The starting design is a 64-residue minibinder with three helices, two of which lie against the strands and an adjoining loop of its target, a PepSY domain-containing protein from Nonomuraea. All structures and outcomes here are computed predictions, untested by experiment.

Starting design: SSELSPEEVYEVMRPVMKESGIRPTAEALNEYQPKFMKAVEESGEDFDEEELEELFAEILEEAQ

Target: MDAVKGSKVLSVQSNNGGRLWEVQLAGPDGTERLLEVDDLGRVSGVRVKDTGQGEKARVLGISKDARLSFDDAAAKVSSVVPEGRITHMSLDRYGDDALVWDADVLTSEGVWRGVKVDARSGAVTKNG

Folding the sequences together gives this model.
């Protein structure tokens, strides 16, 4: 799923049995948009989130601080769970200011794996 | 159809777990997925999404 030009992907989540995707984007001013993308890659809906200046600043901060894009993190997830499908992945801060891509991955055997990718270093932690 | 894909199960379980204060870790998902799928199969009913959410919420409540 490609990002809207000038925007960065903050999260994706599968819906409708994997036939739709909700994509959260951060614009260059911290405005967040939610896109629905169908299984043909077509954008079927766009909504602008009505957020305050504090949320815009938070979003700009995590977007600026992340060195790995969504695509970078997804590639690392695929390398450690090669037959898995990402059903959700999001960028946010955890605990002591760690900035992490946190992925839910469904394996071909129907077993779930959690994968975290440090958004600055690229270090990978698997859970499960 | 009465058969739920793993993705459909996930789409129900994850938000319901979060609303119930349970982190949807891989361990939690793997624990509850078979319980949920079994409950749906044994009912023999054709649930819509809201009904599936209610069923899963009850499963979580009973487990606690």
């Amino acid at each position: 799923m490609d990002a809207v030009k000038g925007s960065k992907v903050l999260s994706v989540q599968s819906n409708n049995g994997g036939r739709l995707w909700e994509v959260q984007l951060a614009g260059p001013d911290g405005t967040e948009r939610l896109l629905e993308v169908d299984d043909l890659g077509r954008v079927s809906g766009v909504r602008v989130k009505d957020t305050g200046q504090g949320e815009k600043a938070r979003v700009l901060g995590i977007s600026k601080d992340a060195r790995l894009s969504f695509d970078d993190a997804a590639a690392k997830v695929s390398s450690v769970v090669p037959e898995g499908r990402i059903t959700h992945m999001s960028l946010d801060r955890y605990g002591d200011d760690a900035l992490v891509w946190d992925a839910d991955v469904l394996t071909s055997e129907g077993v779930w794996r959690g994968v975290k990718v440090d958004a600055r270093s690229g270090a990978v932690t698997k859970n499960g | 159809s009465s058969e739920l894909s793993p993705e459909e199960v996930y789409e129900v379980m994850r938000p319901v777990m979060k609303e119930s204060g349970i982190r949807p870790t891989a361990e939690a998902l793997n624990e509850y997925q078979p319980k949920f799928m079994k409950a749906v199969e044994e009912s023999g009913e054709d649930f819509d999404e809201e009904e599936l959410e209610e069923l899963f919420a009850e499963i979580l409540e009973e487990a606690q």

On the binder's first helix, Pro6 rests on target Leu106, Tyr10 lies against target Thr87, Asp104 and Trp112, and Glu11 hydrogen-bonds to the backbone of target Asn15 through Gly17. Binder Glu7 and Arg14 form salt bridges with target Arg85 and Asp104, respectively. On the second helix, Ala26, Leu29, Asn30 and Gln33 gather around target Trp112. Below, residues belong to the binder unless marked as the target's.

Q: Does Tyr10Phe bring about stronger binding than the starting design's?

A: No, predicted binding weakens. Phenylalanine lacks the hydroxyl through which Tyr10 hydrogen-bonds to target Asp104, and the variant cannot be placed reliably on the target. A polar group seems useful here, and the starting design stays.

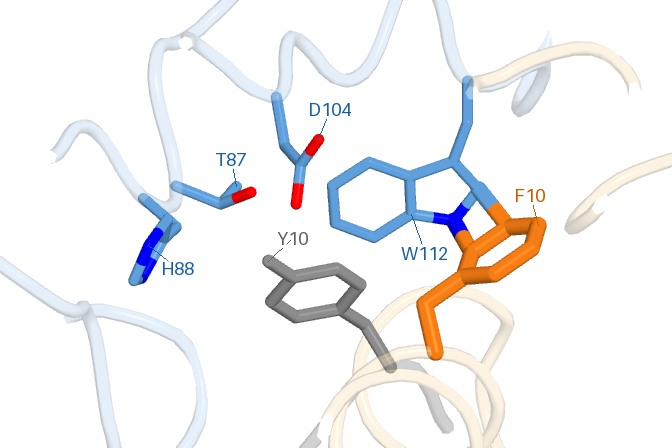
Tyr10Phe, with the old side chain in gray, the new in orange, and target Thr87, His88, Asp104 and Trp112 in blue. These views use one predicted model apiece and draw its polar contacts as dashes; the text follows the consensus of the predictions, so the two can differ.

Q: Does Tyr10Glu with Arg23Lys weaken the interaction?

A: No, the modelled interaction tightens, and both mutations carry forward. Glu10 hydrogen-bonds to target Thr87 and Trp112 while still leaning on the tryptophan, which may outweigh the like charge of nearby target Asp104. In a loop, Lys23 grazes target Tyr94 and Asp102, where arginine had no lasting contact. Pro6 also gains contact with target Trp112. Neither mutation can be credited alone.

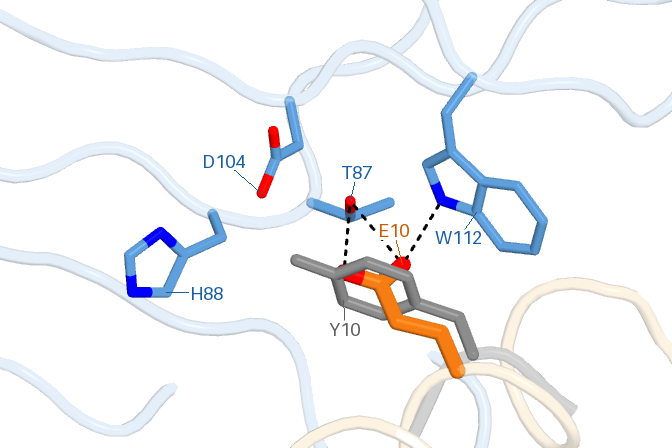
Tyr10Glu beside target Thr87, His88, Asp104 and Trp112.

Q: Should the Glu7Leu variant bind worse than the best design so far?

A: No, it is predicted to bind better, and Leu7 is kept. It gives up the salt bridge to target Arg85 and packs against that residue instead, retaining contact with target Gly17 and Leu106. This patch apparently rewards a nonpolar side chain more than a complementary charge.

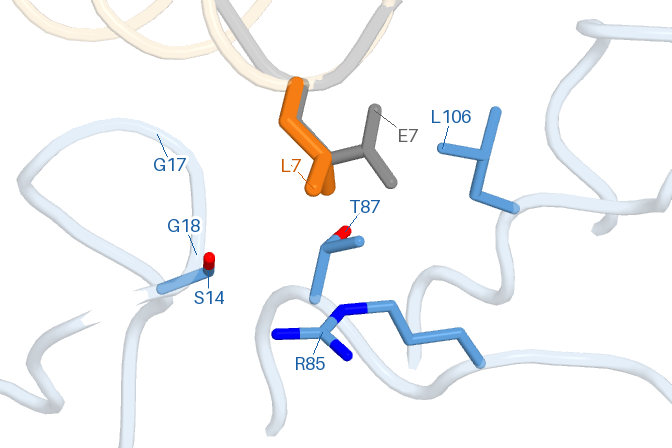
Glu7Leu among target Gly17, Arg85 and Leu106.

Q: Is Ala26Gln with Leu29Ile expected to keep, gain or lose binding?

A: It is expected to lose a great deal and is dropped. Ala26 sits against target Trp112 and Arg113, its backbone hydrogen-bonded to target Asp104, while Leu29 leans on the same tryptophan. The variant has no dependable placement. Glutamine may be too large for this close approach, or isoleucine's branching may fit poorly.

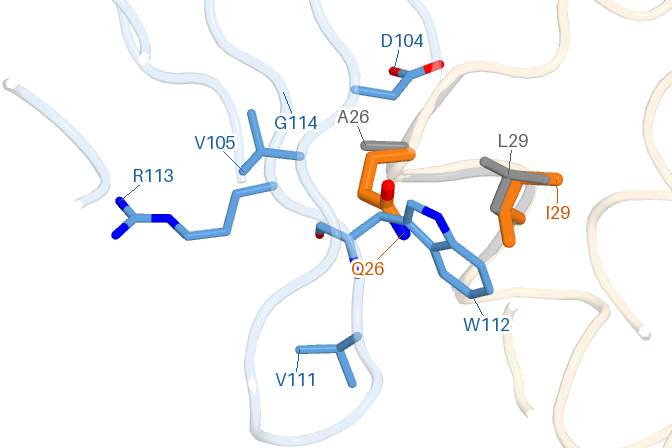
Ala26Gln and Leu29Ile, laid onto the earlier design's pose, near target Asp104, Trp112 and Arg113.

Q: Does Glu8Phe with Arg14Ala strengthen binding?

A: No, predicted binding weakens sharply, so neither is kept. Glu8 only brushes target Gly17, whereas Arg14 lies along target Gln13 and His88 and pairs with target Asp104. Losing the arginine seems the likelier cause, though the mutations come together and the variant's position on the target is uncertain.

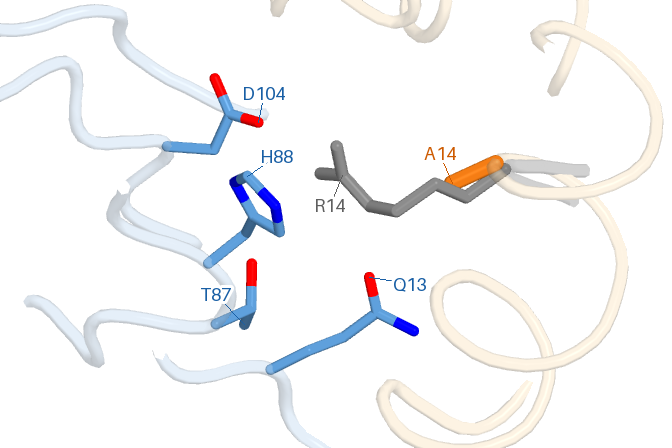
Arg14Ala, laid onto the earlier design's pose, near target Gln13, His88 and Asp104.

Q: Does Glu10Gln with Arg14Asn weaken the interaction?

A: Yes, the computed interaction weakens, and the pair is set aside. Gln10 hydrogen-bonds to target Thr87 and Asp104 but loses the bond to target Trp112. Asn14 bonds to target Gln13 without reaching target His88 or Asp104. Removing the like-charge pairing and gaining a salt bridge from Lys23 to target Asp92 apparently do not compensate.

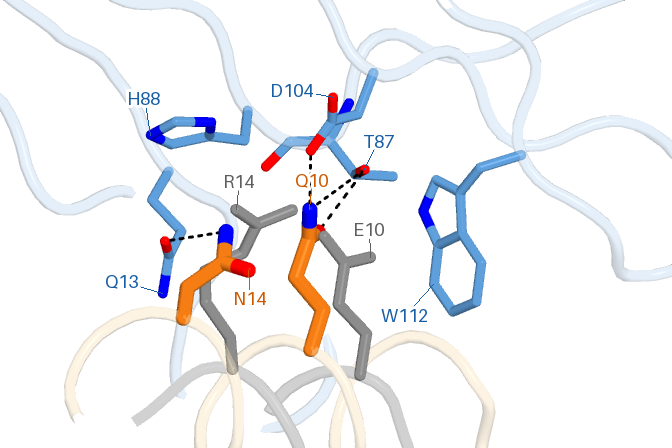
Glu10Gln and Arg14Asn with target Gln13, Thr87, Asp104 and Trp112.

Q: Should Glu10Tyr with Arg14Leu bind worse than the best design so far?

A: Yes, it is predicted to bind far worse and is discarded. Tyr10 still touches target Thr87 and Trp112 but exchanges its hydrogen bonds to them for one to target Gln13. Leu14 retains only the contact with that glutamine, and Glu11 stops packing against target Asn16. The missing hydrogen bonds and salt bridge may both contribute.

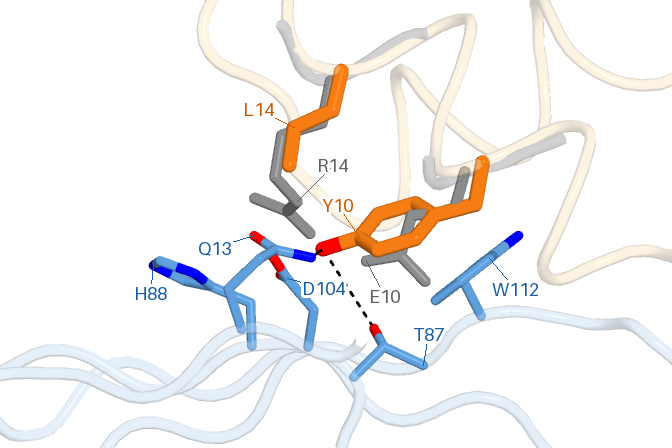
Glu10Tyr and Arg14Leu with target Gln13, Thr87, Asp104 and Trp112.

Q: Is Glu8His with Leu29Ser likely to keep, gain or lose binding?

A: A large loss is predicted, and neither mutation stays. No reliable bound arrangement emerges. Since Glu8 hardly meets the target, the more plausible cause is that small, polar serine cannot replace Leu29 against target Trp112.

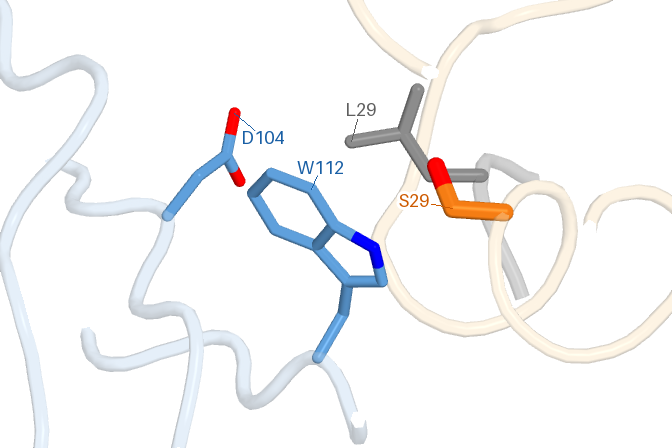
Leu29Ser near target Asp104 and Trp112.

Q: Does Glu11Tyr with Thr25His bring about stronger binding?

A: No, predicted binding roughly matches that of the best design so far, which stays. Tyr11 remains against target Asn15 and Asn16 but loses glutamate's hydrogen bonds to the target loop's backbone. Where Thr25 only skimmed target Asp104, His25 hydrogen-bonds to it and touches target His88. These and neighbouring gains and losses may cancel.

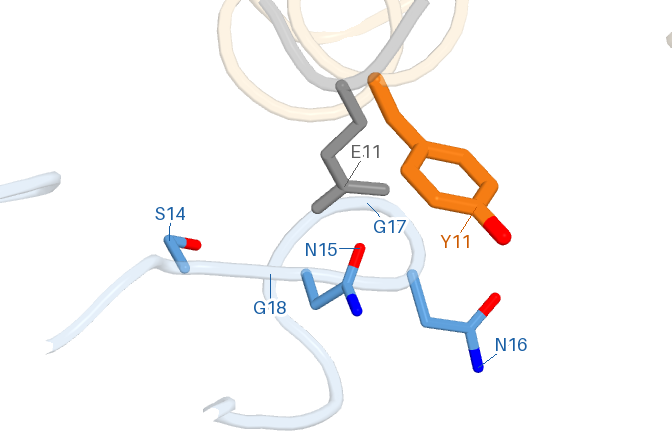
Glu11Tyr beside target Ser14 through Gly18.

Q: Does Ala26Ile weaken the interaction?

A: Yes, the modelled interaction weakens greatly, so alanine stays. The variant cannot be positioned with confidence. As with glutamine, a larger side chain probably prevents the second helix from nestling against target Asp104, Trp112 and Arg113, and here no second mutation clouds the result.

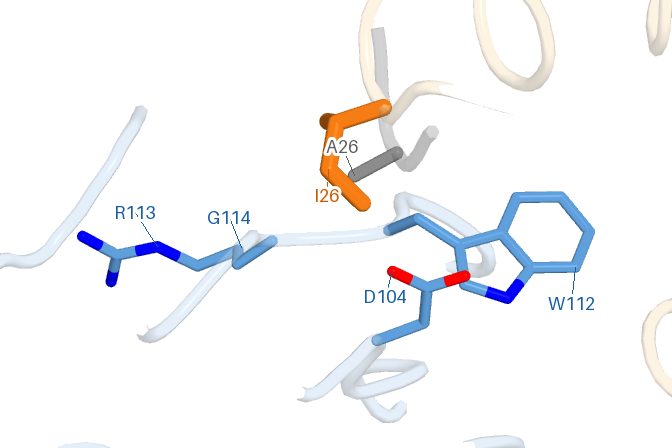
Ala26Ile near target Asp104, Trp112, Arg113 and Gly114.

Q: Should Lys18Arg with Gln33Phe bind worse than the best design so far?

A: No, it is expected to bind better, and both mutations carry forward. On the first helix, Arg18 turns lysine's glancing contact with target Gln13 into a hydrogen bond. Phe33 lies against target Trp112 as glutamine did, but its aromatic ring may suit the tryptophan better. Pro6 also picks up target Gly110. Each mutation's share is unknown.

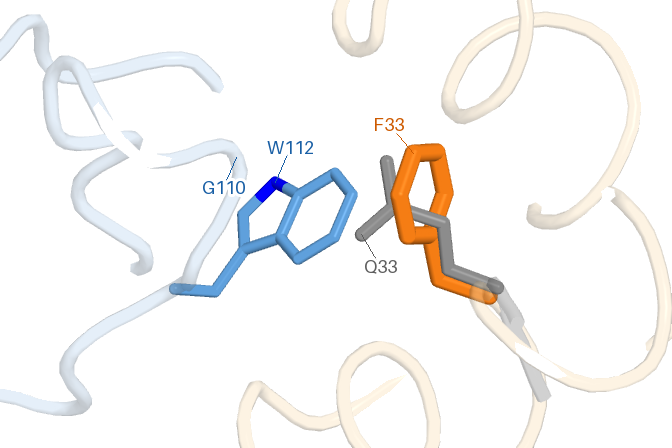
Gln33Phe beside target Gly110 and Trp112.

Q: Is Glu3Lys with Glu61Ala expected to keep, gain or lose binding?

A: It is expected to keep about the same binding and is not adopted. Neither position 3, near the chain's start, nor position 61, on the third helix, holds a target contact before or after.

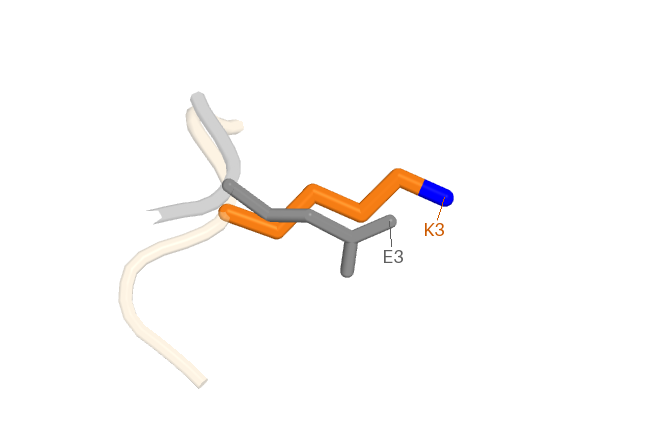
Glu3Lys, with no target residue close enough to draw.

Q: Does Met17Leu strengthen binding?

A: No, predicted binding is about level, and methionine stays. Although position 17 lies on the first helix, neither side chain engages the target consistently.

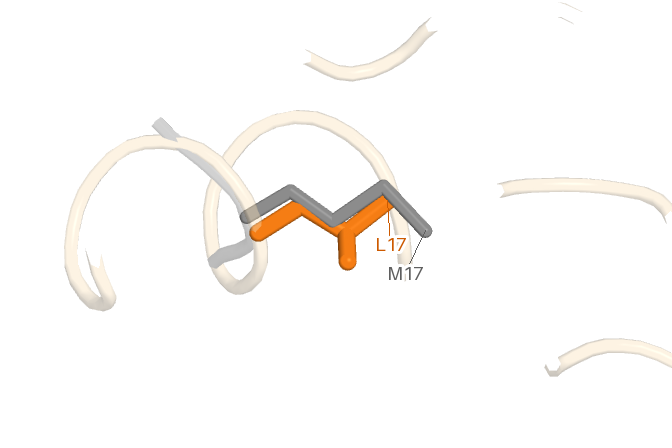
Met17Leu, with no target residue near enough to show.

Q: Does Glu10Leu with Glu45Lys weaken the interaction?

A: Yes, the computed interaction is much weaker, and both are dropped. Leu10 keeps the packing against target Thr87 and Trp112 but cannot hydrogen-bond to them. Nearby, Arg14 leaves target His88 and gains bonds to the target backbone, while Glu11 loses its bond to target Gly18. Loop position 45 has no lasting contact either way, which points toward Leu10.

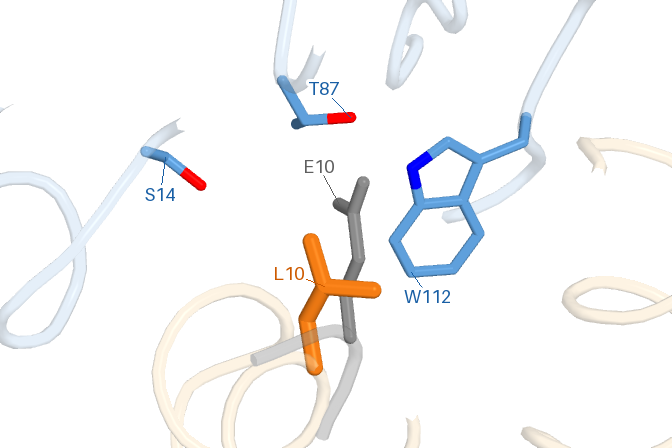
Glu10Leu with target Ser14, Thr87 and Trp112.

Q: Should Ser5Thr with Glu45Arg bind worse than the best design so far?

A: No, it is predicted to bind about the same, and the design is unchanged. Both loop positions remain without steady target contacts. Tolerance of a positive charge at position 45 further implicates Leu10 in the previous variant.

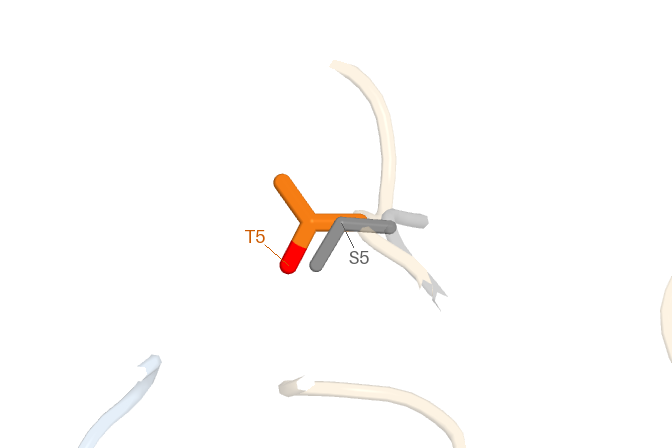
Ser5Thr, with no target residue close enough to draw.

Q: Is Glu10Leu with Arg18Leu likely to keep, gain or lose binding?

A: It is predicted to lose heavily and is not kept. Leu10 again forfeits the hydrogen bonds to target Thr87 and Trp112, with the same shifts nearby, and Leu18 lets go of target Gln13. Both may matter, but the repeated loss suggests that packing alone is insufficient at position 10.

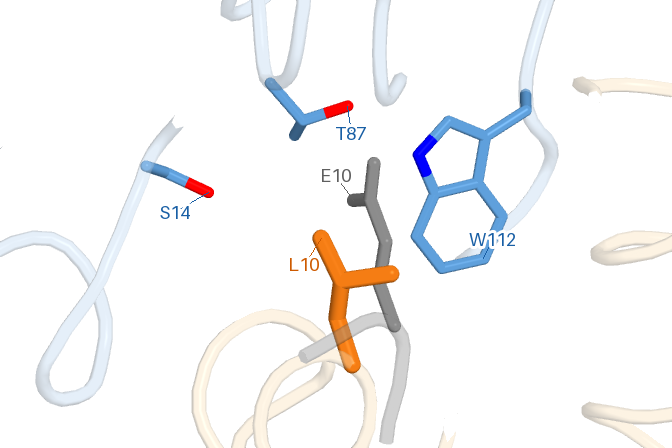
Glu10Leu beside target Ser14, Thr87 and Trp112.

Q: Does Glu61Ala alone bring about stronger binding?

A: No, modelled binding is essentially unchanged, and glutamate stays. Neither side chain makes a lasting target contact, as when this mutation accompanied Glu3Lys.

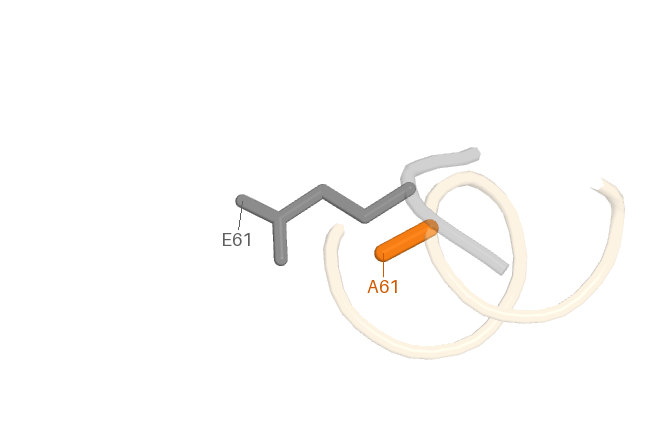
Glu61Ala, with no target residue near enough to show.

The best design overall combines Glu7Leu, Tyr10Glu, Lys18Arg, Arg23Lys and Gln33Phe. It is predicted to bind far better than the starting design, with a confidently modelled interface.

Final design: SSELSPLEVEEVMRPVMRESGIKPTAEALNEYFPKFMKAVEESGEDFDEEELEELFAEILEEAQ

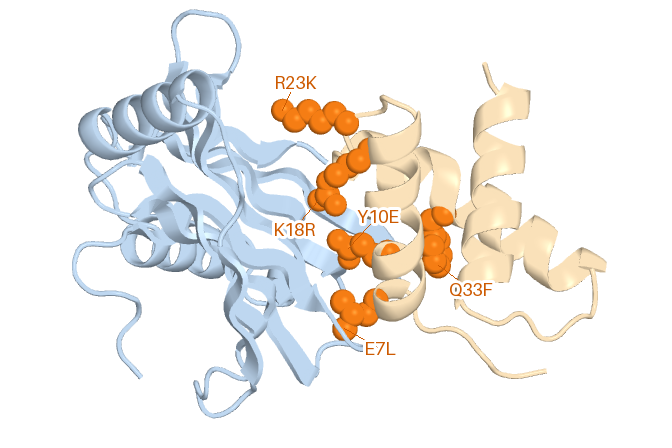
The final complex, with the target in pale blue, the binder in pale orange, and side chains that differ from the start as orange spheres.

The predictions favor a binder that surrounds target Trp112 with Pro6, Ala26, Leu29 and Phe33, while Asn30 hydrogen-bonds to its backbone and Leu7 covers the patch at target Arg85 and Leu106. Beside this packing they favor specific polar partners: Glu10 for target Thr87 and Trp112, Arg14 for target Asp104, and Arg18 for target Gln13. Support for those three, and for Leu29 and Phe33, comes from paired mutations. Glu11 holds the target loop's backbone, though tyrosine is tolerated there alongside His25.

The predictions disfavor a bulky residue at position 26, a purely nonpolar one at position 10, and variants that give up Arg14 or Leu29. The changes tried at positions 3, 5, 17, 45 and 61, which lack steady target contacts, offer no predicted gain.